How can an antibody grip a surface where greasy and polar side chains lie side by side? The target, a DUF190 domain-containing protein from Ideonella, offers helices bearing leucine and alanine among glutamines and charged residues. A binder must cover the nonpolar atoms without leaving buried polar groups short of partners.

Target sequence: MQGFQITIFTGEGRRHGHQTMGAWLLETVRQLGIRGATLSTGVEGIGRDGRLHSAHFFELADQPVTLTLVVTEAQWALLAQALTQAQADLFYVKVPAEFGVLGAPNPPA

Starting antibody Fv: VH: QITLKESGPTLVKPTQTLTLTCTFSGFSLSTSGMAVSWIRQPPGKALEWLASIIGETLKVYNPSLKSRLTVTKDTSKNQVVLTMTNMDPVDTATYYCARVYKLKFDYWGQGTLVTVSS VL: DIQMTQSPSSLSTSVGDRVTITCRASQDIDDYLAWYQQKPGKAPKLLIYDADTLQSGVASRFSGSGSGTDFTFTISSLQPEDVATYFCQQGDSFPFTFGQGTKLEIK

Every structure and every effect on binding described here comes from computation, not experiment. Binder residues are marked HC (heavy chain) or LC (light chain), and numbering runs sequentially along each chain. Each mutant is made from, and compared with, the current lead, meaning the best design so far.

## Mutant 1: HC T57H

Q: Is HC T57H predicted to be good or bad for binding?

A: Bad. This CDR-H2 threonine only grazes target Q81, and with histidine there is no reliable model of the complex. The larger ring may fit poorly, but so slight a contact explains little.

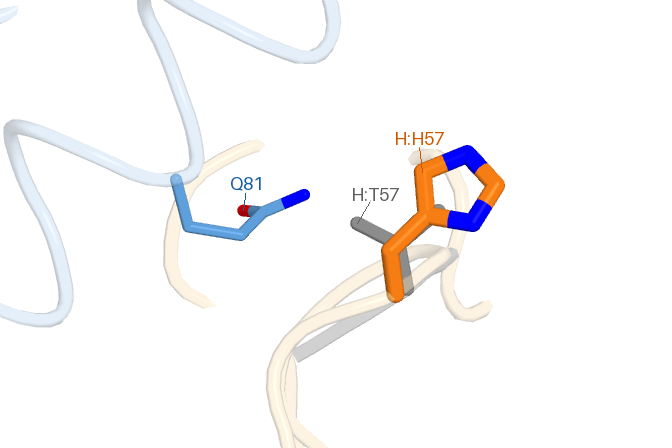
HC T57H beside target Q81, with the old side chain gray, the new one orange and the target's residues blue. These views use one predicted model apiece and draw its polar contacts as dashes; some don't hold up in repeat predictions, and the text doesn't count them.

## Mutant 2: HC G33N

Q: Is the HC G33N mutant expected to out-bind the current lead?

A: No, it falls far short. The CDR-H1 glycine lies just within reach of target L32 and L78, and the mutant cannot be placed with confidence. Asparagine plausibly pushes a polar amide into a tight, greasy space.

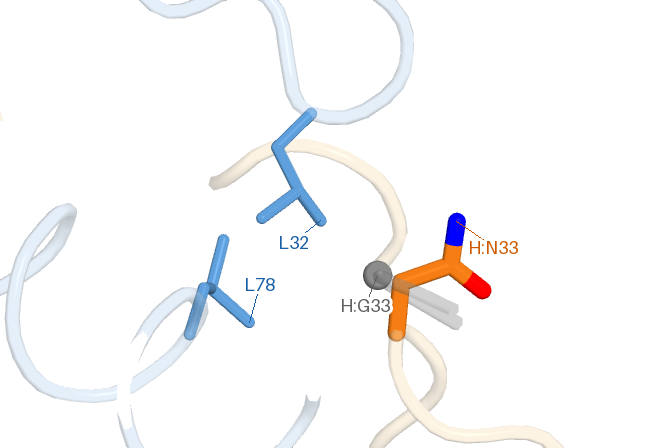
HC G33N with target L32 and L78.

## Mutant 3: HC S30E and LC D92S

Q: Do HC S30E and LC D92S make the binder less effective in the predictions?

A: No, more effective, and both are carried forward. HC position 30, in CDR-H1, keeps its backbone hydrogen bond to target Q85. LC position 92, in CDR-L3, keeps its backbone bonds to target T72 and A74 but stops packing against T72, while LC S93 eases away from target E73. Removing an acid near E73 may relieve repulsion, though neither mutation can be credited alone.

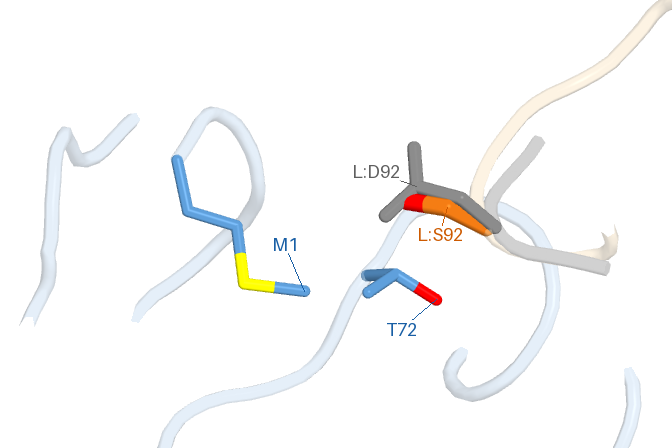
LC D92S with target M1 and T72.

## Mutant 4: HC L103F

Q: Is predicted binding with HC L103F better than, worse than, or the same as the current lead's?

A: Far worse. The CDR-H3 leucine nestles against target A74, Q75 and L78, whereas phenylalanine yields no trustworthy arrangement. Both are hydrophobic, so the likely problem is the ring's size and shape.

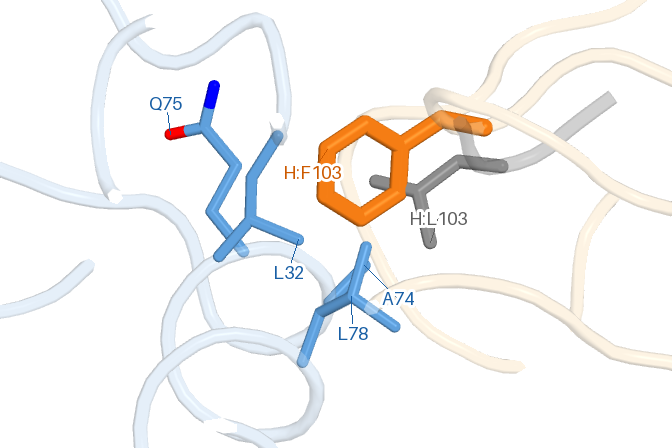
HC L103F with target L32, A74, Q75 and L78.

## Mutant 5: HC G55N and LC F94M

Q: Should HC G55N with LC F94M be considered a predicted downgrade?

A: Yes, a large one. The CDR-H2 glycine skims target Q81 and Q85. The CDR-L3 phenylalanine rests on target E73, A74 and A77, with a backbone hydrogen bond to E73. The mutant's contacts are uncertain, and losing either glycine's flexibility or the flat ring could be responsible.

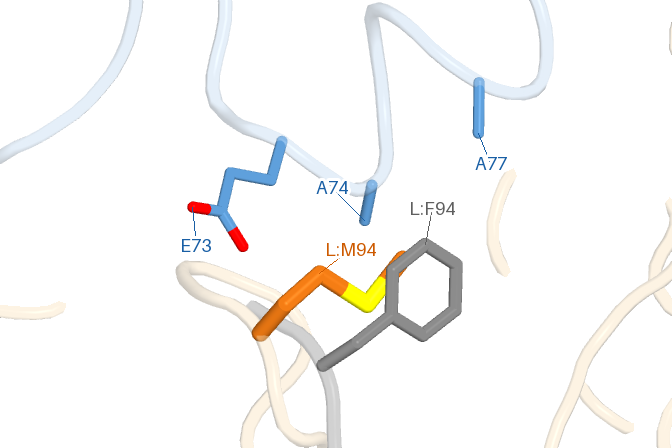
LC F94M with target E73, A74 and A77.

## Mutant 6: HC S32W

Q: Good or bad for modelled binding: HC S32W?

A: Bad. The CDR-H1 serine hardly reaches target L32 and A82, while tryptophan lies against target W24, T28 and A82. Extra contact does not guarantee a gain, and the rigid indole may be too bulky to settle comfortably.

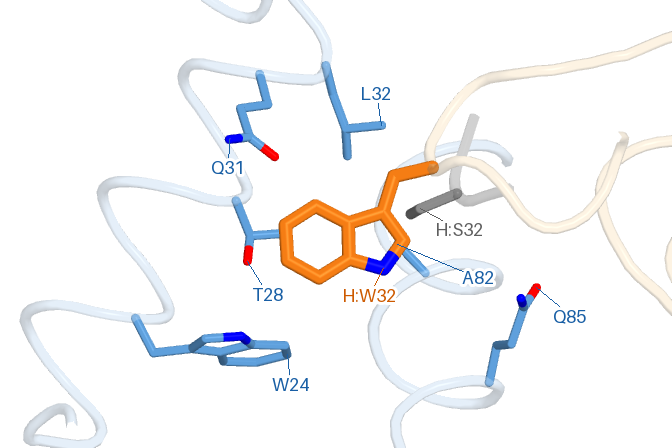
HC S32W with target W24, T28, Q31, L32, A82 and Q85.

## Mutant 7: LC F94N

Q: Can LC F94N out-bind the current lead in the predictions?

A: No, it falls well short, with no dependable bound structure. A small polar amide probably cannot replace the ring's cover over target E73, A74 and A77. This also suggests that losing the ring contributes to the result for mutant 5.

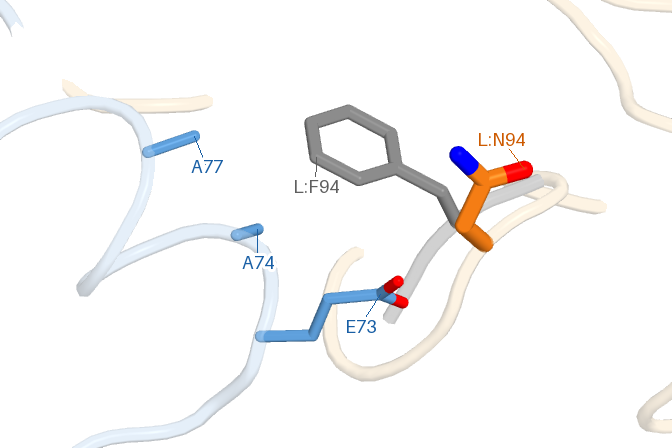
LC F94N laid onto the earlier design's pose, with target E73, A74 and A77.

## Mutant 8: LC Y32N

Q: Is LC Y32N predicted to render the binder less effective?

A: No, about equally effective, so the current lead stays. The CDR-L1 tyrosine leans on target M1, T72 and Q75 and hydrogen-bonds to Q75, whereas asparagine only brushes them. These contacts apparently add little net benefit.

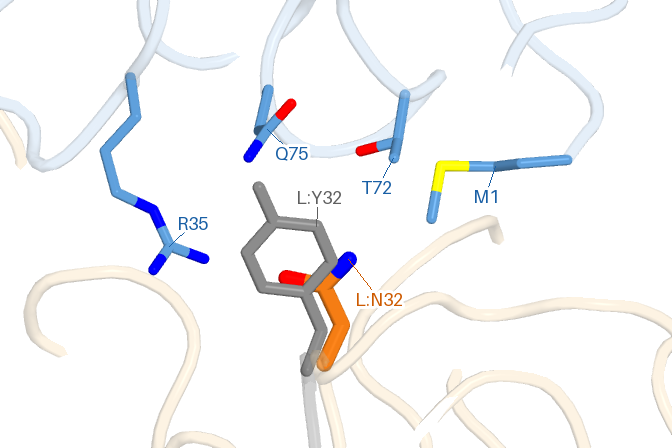
LC Y32N with target M1, R35, T72 and Q75.

## Mutant 9: LC I29M

Q: Is LC I29M better, worse, or the same for computed binding?

A: About the same. Either side chain at this CDR-L1 position makes only glancing contact with target M1, so exchanging one hydrophobic residue for another changes little at the interface.

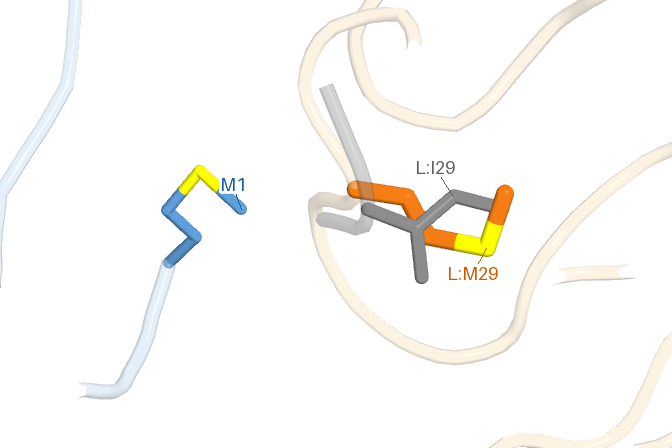
LC I29M with target M1.

## Mutant 10: LC S93R

Q: Should we expect LC S93R to be a downgrade from the current lead?

A: No, essentially a lateral move. The CDR-L3 serine lightly touches target E73 and A74, and arginine adds only a brush with target Q2. Despite the nearby acid, no salt bridge appears.

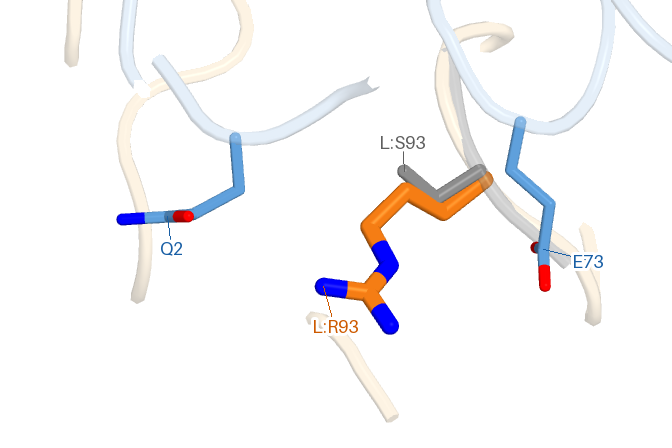
LC S93R with target Q2 and E73.

## Mutant 11: LC D30S

Q: Good or bad for predicted binding: LC D30S?

A: Neither. Aspartate and serine both sit against target M1 from CDR-L1, suggesting that this contact does not need a negative charge.

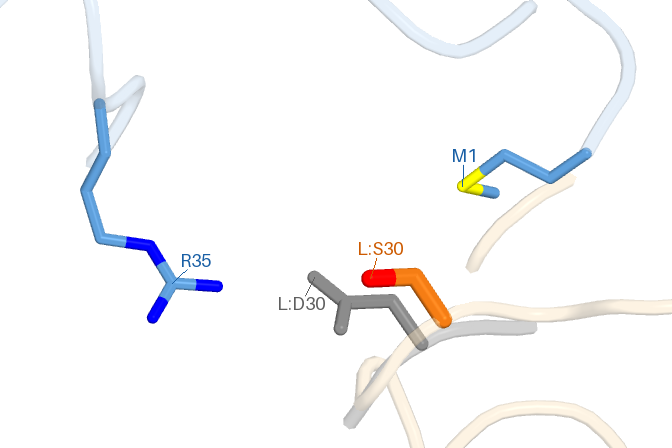
LC D30S with target M1 and R35.

## Mutant 12: HC L103W

Q: Is HC L103W predicted to out-bind the current lead?

A: No, it falls far short. Leucine's fit against target A74, Q75 and L78 gives way to a complex too uncertain to interpret. Together with the phenylalanine result, this points to a space that cannot take a large aromatic ring.

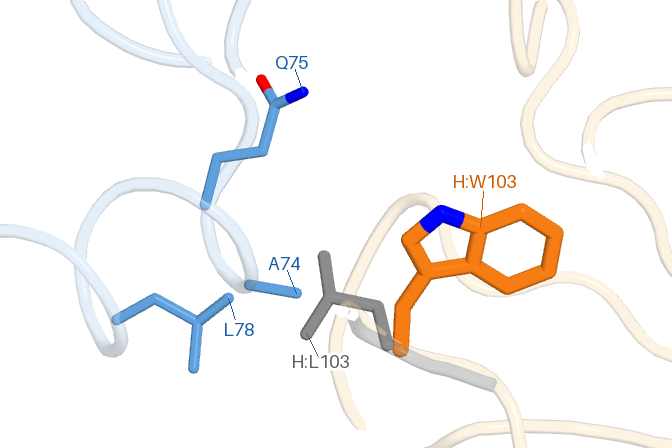
HC L103W laid onto the earlier design's pose, with target A74, Q75 and L78.

## Mutant 13: HC E30S and HC E56D

Q: Do HC E30S and HC E56D make modelled binding less effective?

A: No, it is about equally effective, and neither is kept. The restored serine retains the backbone hydrogen bond to target Q85. In CDR-H2, the shorter aspartate still packs against Q85 and adds a backbone bond to it. The tie hints that LC D92S matters more in mutant 3, although HC E56D could be masking a loss.

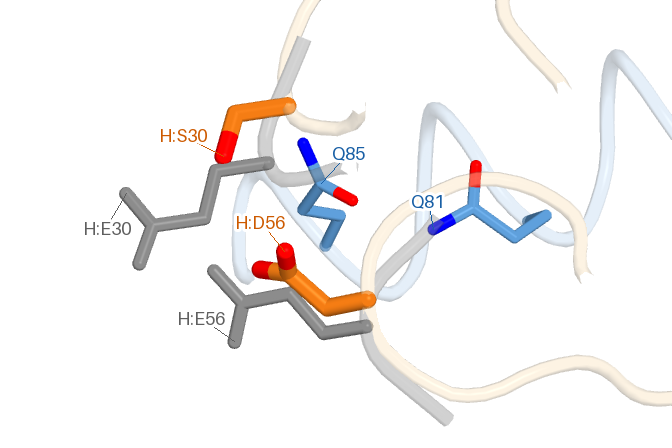
HC E56D and HC E30S with target Q81 and Q85.

## Mutant 14: HC S32L

Q: Does HC S32L leave predicted binding better, worse, or the same?

A: Better, and this mutant becomes the current lead. Where serine scarcely meets the target, leucine fits against target T28, Q31, L32 and A82. HC K102 also gains a hydrogen bond to the backbone of target Q31, and LC S92 a backbone-to-backbone bond with target E73. Leucine seems to fill a partly greasy space for which serine is too small and tryptophan too large.

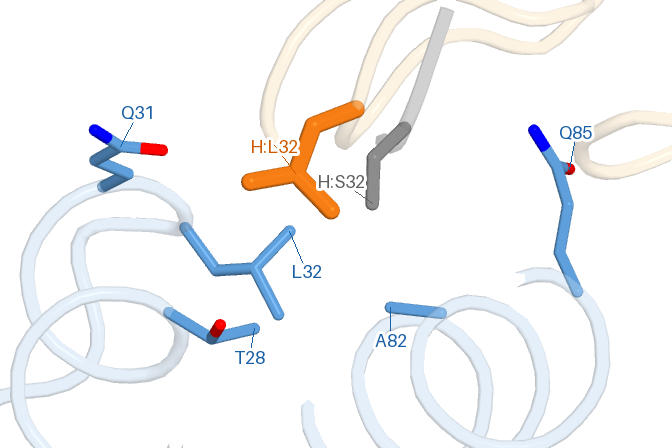
HC S32L with target T28, Q31, L32, A82 and Q85.

## Mutant 15: LC G91V

Q: Does LC G91V count as a computed downgrade?

A: No, an upgrade, and it joins the current lead. Like glycine, this CDR-L3 valine only grazes target A74. Elsewhere, HC T57 gains a hydrogen bond to target Q81, and HC L103 loses its packing against target Q75. The local contact does not explain the gain; valine may stiffen the loop or shift the binder slightly.

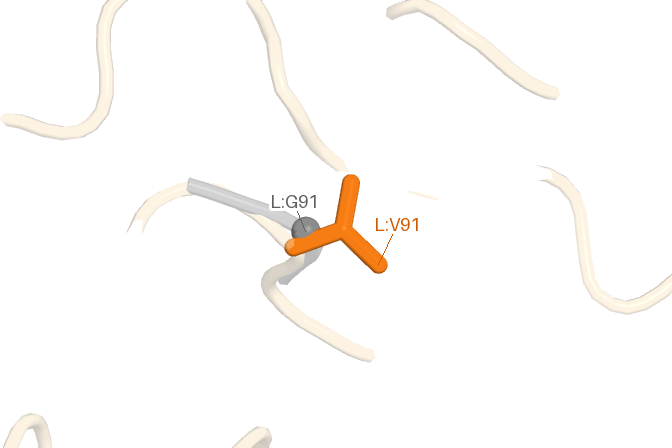
LC G91V, with no target residue close enough to be drawn.

## Mutant 16: HC I54L

Q: Is HC I54L expected to be good or bad for binding?

A: Neither, so isoleucine stays. It contacts target L78 and Q81 from CDR-H2. Leucine also reaches target A77, but the bond from HC T57 to Q81 disappears, and the two changes may cancel.

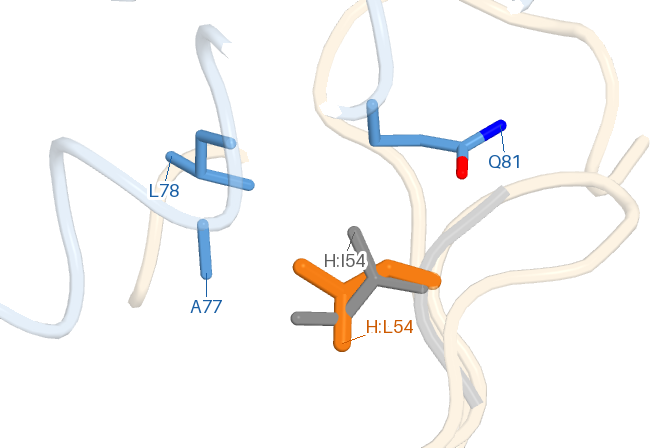
HC I54L with target A77, L78 and Q81.

## Mutant 17: HC E56Y and LC S93L

Q: Can HC E56Y with LC S93L out-bind the current lead in the model?

A: No, it falls far short. In the current lead, HC E56 skims target Q81 and Q85, and LC S93 rests against target E73. The mutant has no well-defined placement. Added bulk at either site might disturb the fit, but the effects cannot be separated.

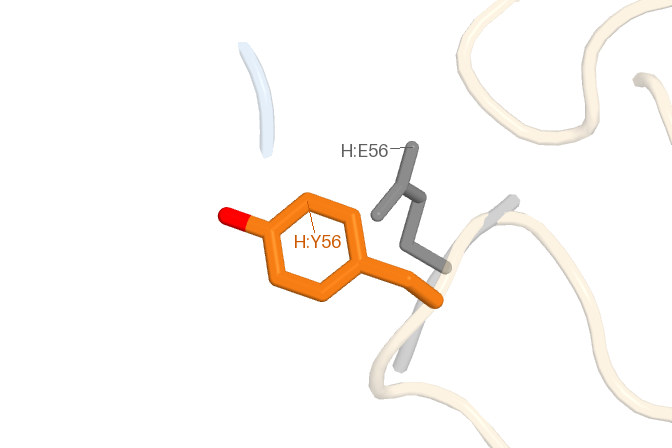
HC E56Y laid onto the earlier design's pose, with no target residue close enough to be drawn.

## What the target wants

The best design overall is mutant 15, carrying HC S30E, HC S32L, LC G91V and LC D92S. Its predicted binding is far better than that of the starting antibody, and its interface is modelled with confidence.

Final sequence: VH: QITLKESGPTLVKPTQTLTLTCTFSGFSLETLGMAVSWIRQPPGKALEWLASIIGETLKVYNPSLKSRLTVTKDTSKNQVVLTMTNMDPVDTATYYCARVYKLKFDYWGQGTLVTVSS VL: DIQMTQSPSSLSTSVGDRVTITCRASQDIDDYLAWYQQKPGKAPKLLIYDADTLQSGVASRFSGSGSGTDFTFTISSLQPEDVATYFCQQVSSFPFTFGQGTKLEIK

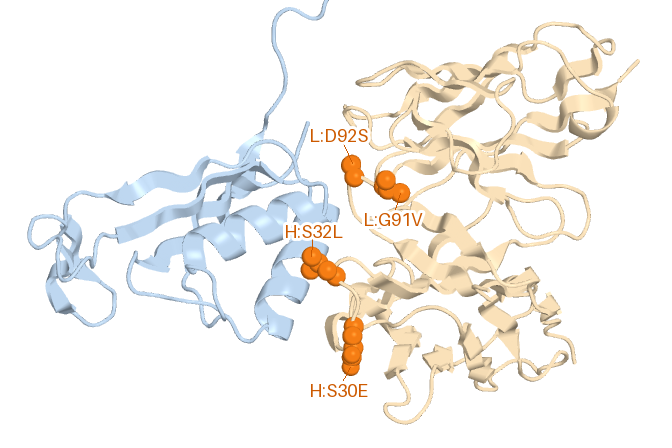
The whole final complex, with the target pale blue, the binder pale orange and the side chains that differ from the start as orange spheres.

The predictions favor hydrophobic side chains closely matched to the target's helices. These are leucine at HC 103 against target A74 and L78, leucine at HC 32 against target T28, Q31, L32 and A82, and phenylalanine at LC 94 over target E73, A74 and A77. HC L58 and LC F96 add packing, though neither is varied here, and HC 54 accepts isoleucine or leucine. Valine is preferred to glycine at LC 91, probably for an indirect reason.

Polar contacts surround this core. HC T57 hydrogen-bonds to target Q81, while backbone bonds link HC E30 to target Q85 and LC S92 to target T72 and A74. LC D30 and LC D31 form salt bridges with target R35, although CDR-L1 tolerates the mutations tried at LC 29, 30 and 32.

The predictions argue against large aromatics at HC 103, tryptophan at HC 32, asparagine at HC 33, histidine at HC 57 and loss of the ring at LC 94. At this site they favor a close fit over sheer bulk.